# Interface mutations in a minibinder against an AbiEi antitoxin C-terminal domain protein

An exposed strand edge poses a twofold chemical problem: its backbone needs hydrogen-bond partners, while the nonpolar side chains around it need cover from water. Here a 63-residue minibinder meets such a site on an AbiEi antitoxin C-terminal domain-containing protein from Micrococcales.

Target sequence: MSVPDPAHVLLSADTQVAWPTRREDVARVMVLPRGATVALADRRPGGRGRLRRAAGRLGVRVDAEYIVLPTWGHATFVAADDPATVRWLLSTFTTTPPRVTRGTYLIEALQRATQRAGGTRAGAVVILRVTGALVPGRILVGTRR

Starting binder: SPLYQELLDGVTLDKDDKVTPESREFIRSKLPNVEEIFEAKDKDGNIWVIIFMKGVFMFIPKN

Modelled complex:
Amino acid sequence: MSVPDPAHVLLSADTQVAWPTRREDVARVMVLPRGATVALADRRPGGRGRLRRAAGRLGVRVDAEYIVLPTWGHATFVAADDPATVRWLLSTFTTTPPRVTRGTYLIEALQRATQRAGGTRAGAVVILRVTGALVPGRILVGTRR
Amino acid sequence: SPLYQELLDGVTLDKDDKVTPESREFIRSKLPNVEEIFEAKDKDGNIWVIIFMKGVFMFIPKN
């Protein structure tokens, strides 16, 4: 079973996800008119930096960033890249997705770390950084300049 | 808590593939700060219920 394109919940049906590693996707973004909404995606760990650099190269202003949990191919959540939001998500939900995957184990570990970090603002920032470094799915939503 | 499994089991669609009013109430009873509940299709035609709350979208498969 495939999941809907995670970017569709963030964007209108007319907006296609672009993968900056794919030449045809880069070309498509480069010809978009100024003001067009762009969604850039990455499904490898550490994608935040890669997507921000890609946005810079493609003339895309960063409007919002999202983490796809547990993975792009088995998405259960699309969450704003924000410490309070990610802490709330990891503190509130169990990790019982439709299927047990390696991503399930990662989410469970992040949830345990979140419980141990407590409710502090500093702990939430650390959890977000660790989550962003380890979780492979990310979406950057921006505006073509 | 198996909250996600409760949602999988309890959320239903009507004949038009829309979330029923009963399921909308169920979702709001289980989740805080629900802002939107809507349906989406994937590329294979499978229906998903999407729940938006506090900057988070949750995906619930229905097929």
């Amino acid at each position: 079973m495939s999941v809907p394109d995670p970017a569709h919940v963030l964007l209108s049906a007319d907006t296609q996800v672009a993968w900056p590693t794919r030449r045809e996707d880069v070309a498509r973004v480069m010809v978009l008119p100024r003001g067009a909404t762009v969604a850039l995606a990455d499904r490898r760990p550490g994608g935040r930096g890669r997507l921000r650099r890609a946005a810079g190269r493609l003339g895309v202003r960063v409007d919002a960033e999202y983490i796809v949990l547990p993975t792009w191919g088995h998405a259960t959540f699309v969450a704003a890249d924000d410490p309070a939001t990610v802490r709330w998500l990891l503190s509130t939900f169990t990790t019982t997705p439709p299927r047990v995957t390696r991503g399930t184990y990662l989410i469970e570990a992040l949830q345990r770390a979140t419980q141990r970090a407590g409710g502090t603002r500093a702990g939430a920032v650390v959890i977000l950084r660790v989550t962003g470094a380890l979780v492979p799915g990310r979406i950057l939503v921006g505006t073509r300049r | 808590s198996p909250l996600y499994q409760e949602l999988l089991d309890g959320v239903t669609l009507d004949k038009d593939d829309k979330v029923t009013p009963e399921s909308r109430e169920f979702i709001r009873s289980k989740l805080p700060n629900v802002e939107e509940i809507f349906e989406a299709k994937d590329k294979d035609g499978n229906i998903w219920v999407i729940i938006f709350m506090k900057g988070v979208f949750m995906f619930i498969p229905k097929n």

All structures and binding effects described here come from computation rather than experiment. In the starting complex, binder strand 3 pairs with the strand containing target T76 and V78. Each mutant is built on, and compared with, the best design so far, called the incumbent. Residues belong to the binder unless marked as the target's.

## P2->N/F57->V

Loop residue P2 grazes target T94, while F57 in strand 3 lies against target V9, L10 and V78. For this variant, binding to the target probably improves. N2 hydrogen-bonds to target T95, and V57 keeps both the contact with target V9 and the backbone bond to target V78. The added hydrogen bond or an easier fit may be responsible. Both mutations are carried forward.

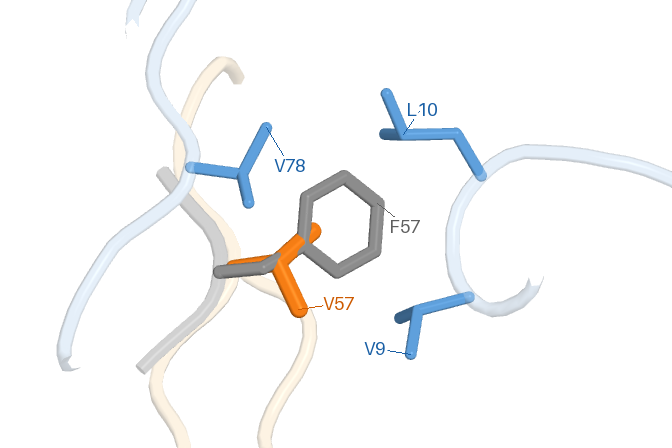
F57->V beside target V9, L10 and V78, with the old side chain gray, the new one orange and target residues blue. These views use one predicted model apiece and draw its polar contacts as dashes; the discussion ignores those that don't recur across predictions.

## Y4->Q/M58->R

Y4 in helix 1 rests on target T76, and M58 in strand 3 meets target F77 and F93. Association is predicted to be strongly disfavored relative to the incumbent. The mutant cannot be placed reliably, so its contacts are unknown. Burying a charge among aromatic rings is a plausible cost, as is losing the tyrosine.

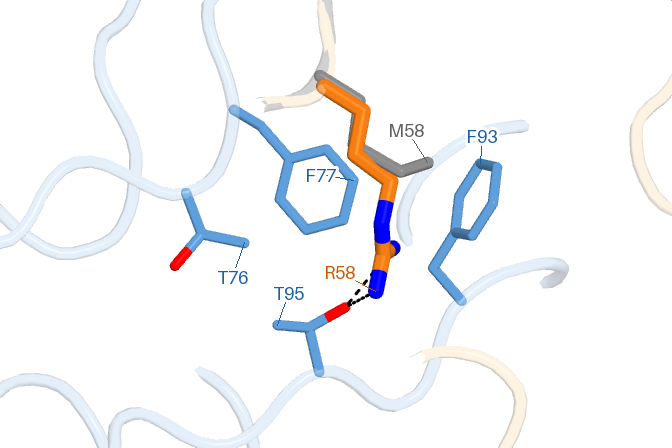
M58->R with target T76, F77, F93 and T95.

## S1->L/P32->Y

S1 makes a backbone hydrogen bond to target T94, and loop residue P32 sits against target W88. This pair is predicted to underperform the incumbent. L1 only brushes target T94, and Y32 finds no stable partner. Either loss could outweigh the contacts gained at the target's N-terminus.

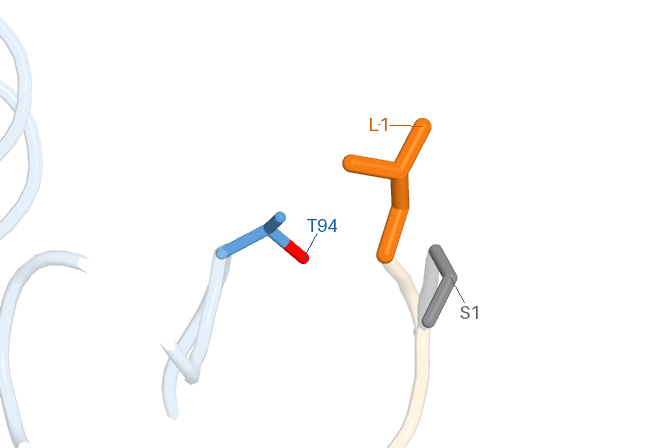
S1->L next to target T94.

## G10->Q/W48->Y

G10 in helix 1 has no lasting target contact, whereas W48 in strand 2 covers target V3 and P4. The variant shows essentially unchanged predicted binding and is not retained. Q10 stays unengaged, while Y48 keeps the packing and hydrogen-bonds to the backbone of target S2. A smaller aromatic ring seems adequate here.

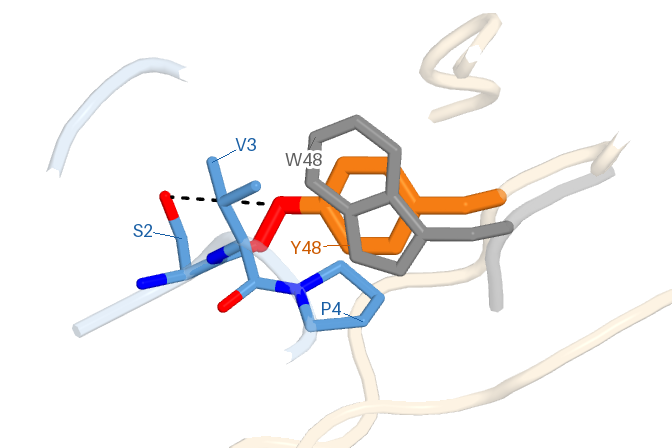
W48->Y with target S2, V3 and P4.

## L31->D/M53->W

Loop residue L31 lightly touches target F93, as M53 in strand 2 does target W88. Computed binding decreases sharply. W53 reaches both target rings, but D31 only skims target W88, and P32 loses its hold on that residue. A carboxylate beside this nonpolar patch, or crowding by tryptophan, may be the cause.

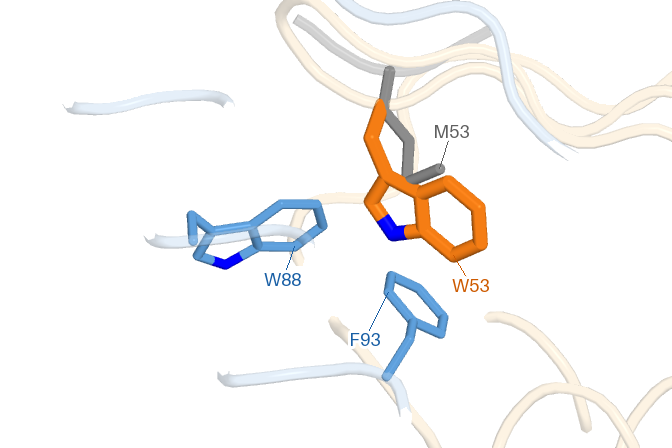
M53->W with target W88 and F93.

## G55->V/V57->Y

Loop residue G55 and strand residue V57 pair through their backbones with target A80 and V78, respectively, and V57 also contacts target V9. In this model, the mutations appear to leave the binder worse at binding. The pairing survives, V55 reaches target T85, and Y57 meets target V9 and L10, hydrogen-bonding to the former's backbone. F52 loses target V9, but the contacts do not clearly explain the decline.

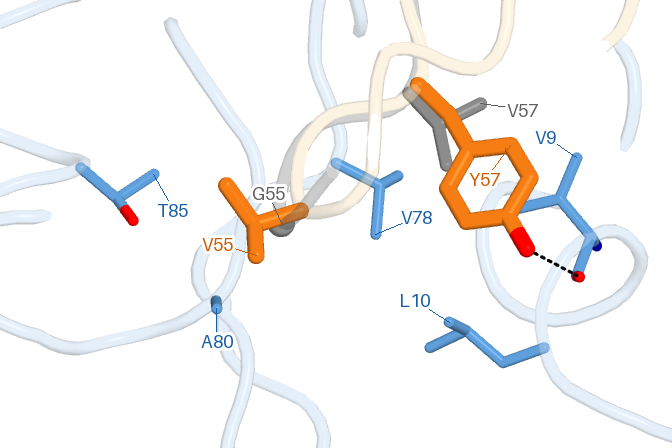
V57->Y and G55->V with target V9, L10, V78, A80 and T85.

## L8->R/F52->R

L8 in helix 1 makes no consistent target contact, and F52 in strand 2 leans on target V9. Binding probably improves with these mutations, and both join the incumbent. Neither arginine engages the target steadily in this structure, so direct contacts do not account for the gain.

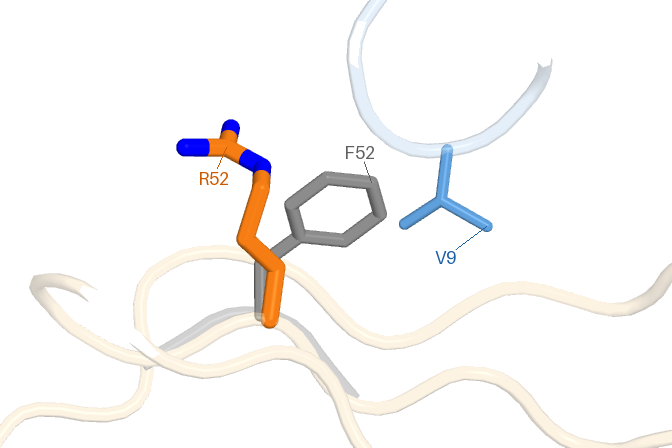
F52->R near target V9.

## L31->I/I50->R

L31 contacts target F93, and I50 in strand 2 contacts target V9. Modelled association is heavily disfavored relative to the incumbent. R50 still reaches target V9, but I31 disengages, and P32 and D42 lose packing. Charge beside a valine may be costly, and branching at position 31 may shift the loop.

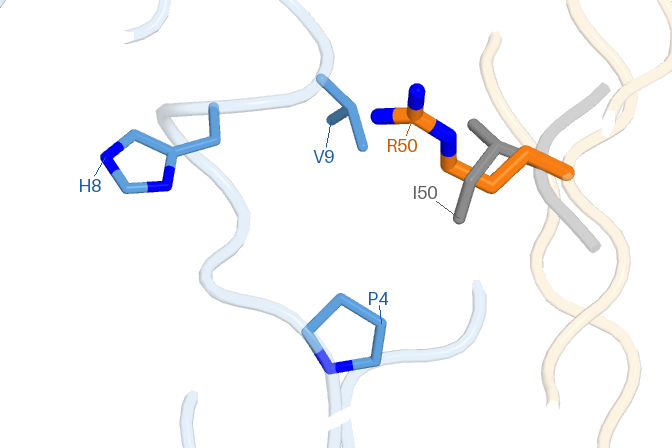
I50->R with target P4, H8 and V9.

## K43->D/F59->V

Loop residue K43 has no steady partner, while F59 in strand 3 spans target V3, P4, V9 and T76 through V78. The mutant is predicted to roughly match the incumbent, which stays. D43 remains free, and V59 keeps target P4 and T76, including the backbone bond to the latter. Strand pairing may matter more here than the ring's reach.

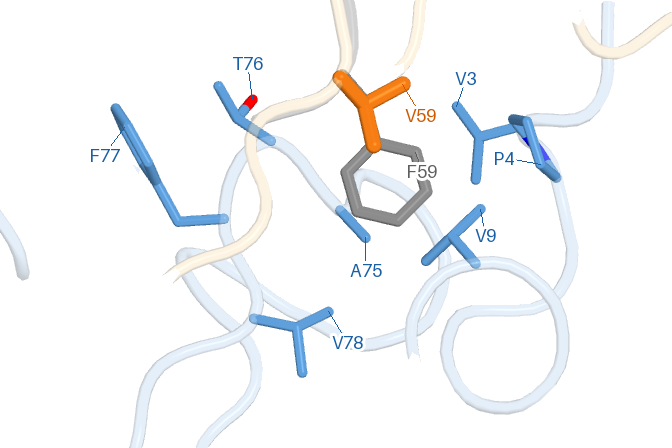
F59->V among target V3, P4, V9 and A75 through V78.

## L7->G/A40->L

L7 in helix 1 grazes target F93, and A40 in strand 1 fits against target P4. The variant shows much poorer predicted binding. G7 loses contact, L40 only skims target P4 and V9, and M53 leaves target W88. Glycine may destabilize the helix, or leucine may be too large for alanine's space.

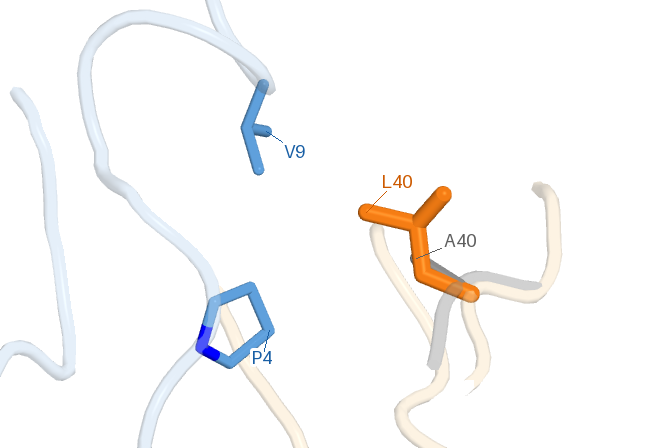
A40->L with target P4 and V9.

## D44->Y/V56->M

Loop residue D44 brushes target S2, and V56 in strand 3 rests on target W88. Computed binding decreases. Y44 has no stable contact, although M56 adds target F77, A79 and L89. The broader packing leaves the decline unexplained.

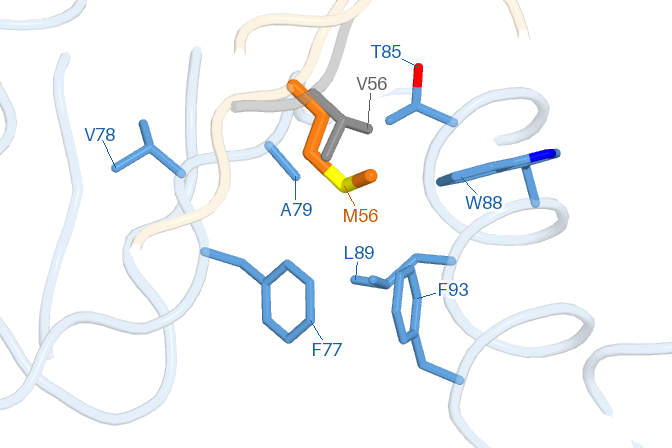
V56->M with nearby target residues, including F77, A79, W88 and L89.

## D42->G

D42 in strand 1 lies against target S2 and V3. In this model, the single mutation appears to make the binder better at binding, and it is kept. G42 itself makes only glancing contact, but K43 and D44 now hydrogen-bond to target S2, and D44 meets target M1. Removing the side chain probably lets the adjoining loop settle against the target's N-terminus.

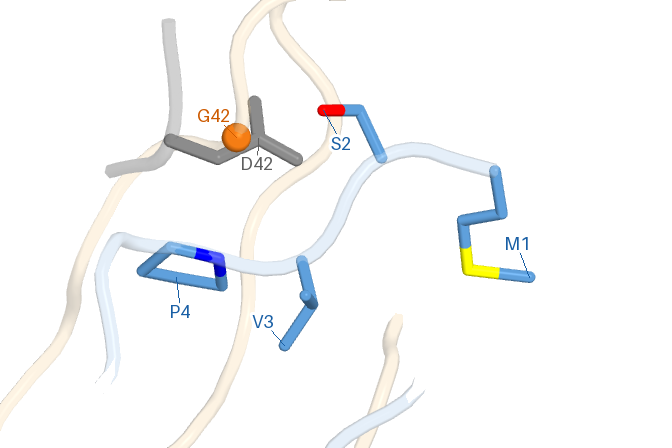
D42->G with target M1, S2, V3 and P4.

## W48->F/M58->V

W48 covers target M1 through P4 and hydrogen-bonds to the backbone of target S2, while M58 contacts target F77 and F93. Binding is expected to persist about unchanged, and the incumbent stands. Both replacements keep their packing partners. F48 cannot form the side-chain hydrogen bond, which suggests that this bond is dispensable.

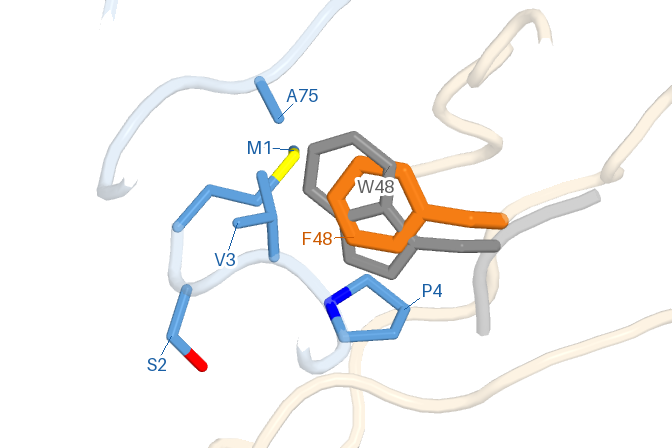
W48->F with target M1 through P4 and A75.

## M53->Q/G55->I

M53 lies on target W88, and G55 pairs with the backbone of target A80. Predicted association is strongly disfavored relative to the incumbent. Q53 scarcely reaches target W88, I55 keeps the pairing and adds target T85, and F59 loses target A75 and F77. Reduced nonpolar cover or strain at the former glycine could be responsible.

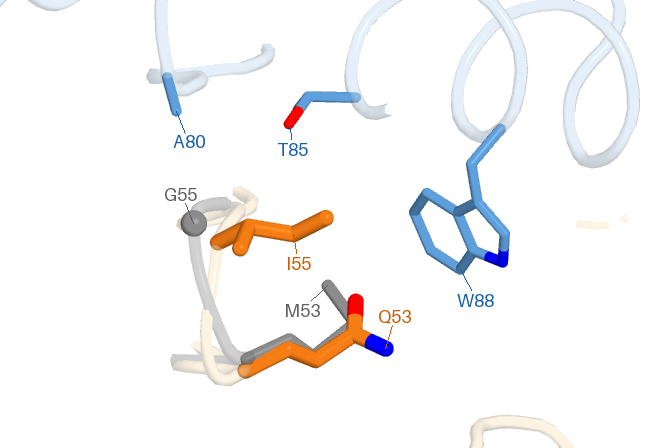
G55->I and M53->Q with target A80, T85 and W88.

## G42->V/V56->M

G42 lightly touches target S2 through P4, and V56 contacts target W88. The pair is predicted to underperform the incumbent. V42 meets target S2 and P4, and M56 again spreads more widely, but K43 loses its bond to target S2 while D44 and N46 release target M1. Valine may displace the loop, though M56 also appears in an earlier unfavorable mutant.

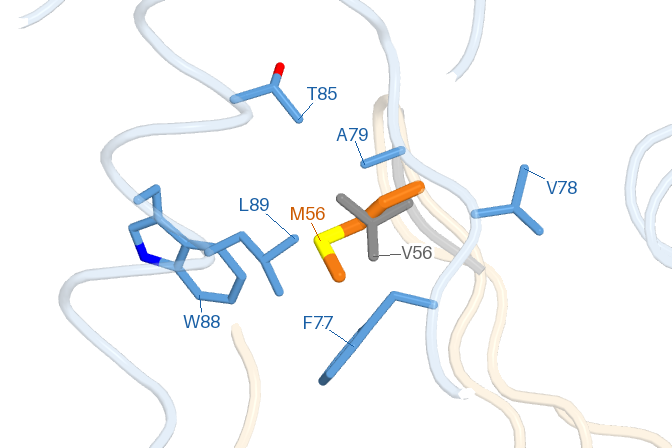
V56->M with target F77, V78, A79, T85, W88 and L89.

## D44->T/I50->L

D44 contacts target M1 and S2, hydrogen-bonding to the latter's backbone, and I50 rests on target V9. The variant shows poorer predicted binding. L50 keeps its partner, but T44 only grazes target S2, and R52 loses a bond that it makes in the incumbent to the backbone of target L10. A looser loop is one possible cause, and the altered shape at position 50 is another.

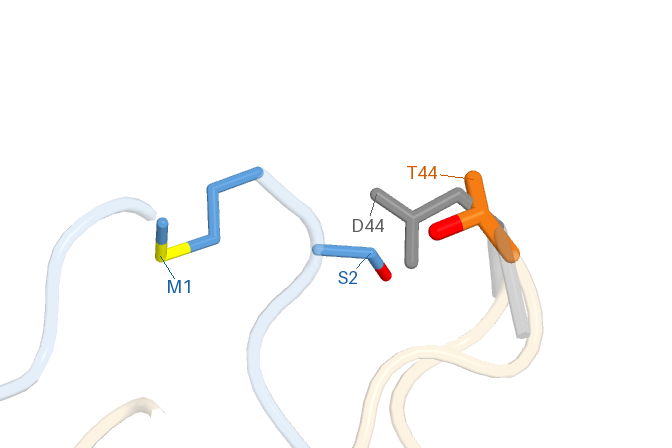
D44->T with target M1 and S2.

## The final design

The best design of the series carries P2->N/L8->R/D42->G/F52->R/F57->V. It is predicted to bind far better than the start, and its interface is modelled with confidence.

Final sequence: SNLYQELRDGVTLDKDDKVTPESREFIRSKLPNVEEIFEAKGKDGNIWVIIRMKGVVMFIPKN

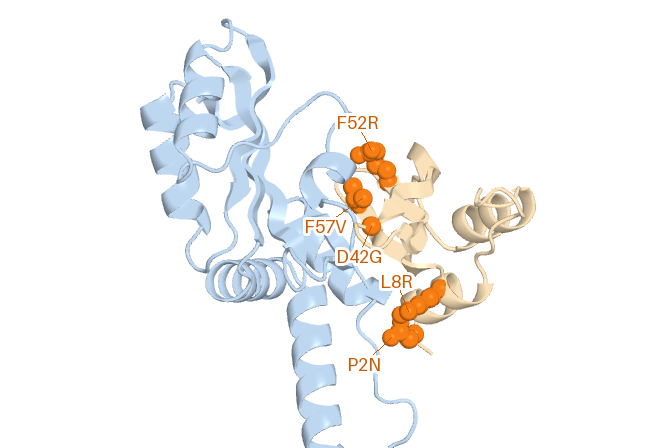
The final complex, with the target pale blue, the binder pale orange and side chains that differ from the start as orange spheres.

## What the predictions favor

The predictions favor a paired strand flanked by nonpolar packing. The backbones of G55, V57 and F59 bond to target A80, V78 and T76. Large side chains seem unnecessary along this strand, since valine is accommodated at 57, 58 and 59 in separate mutants. On one flank, L3, L31, P32, M53, V56 and M58 give hydrophobic cover to the patch formed by target F77, W88 and F93.

On the other flank, the favored arrangement places small A40 against target P4, I50 against target V9, and an aromatic ring at 48 over the target's N-terminus. Glycine at 42, the only mutation tested alone, appears to let K43 and D44 bond to target S2. In the final model, R52 bonds to the backbone of target V9 and L10.

The features to avoid are inferred from paired mutations and are therefore less certain. The predictions disfavor charge at 31, 50 or 58, added bulk at 40, 55 or 56, glycine at helical position 7, and replacement of P32, D44 or M53. Compact side chains that preserve strand pairing and loop contacts generally fare better than larger ones that simply touch more of the target.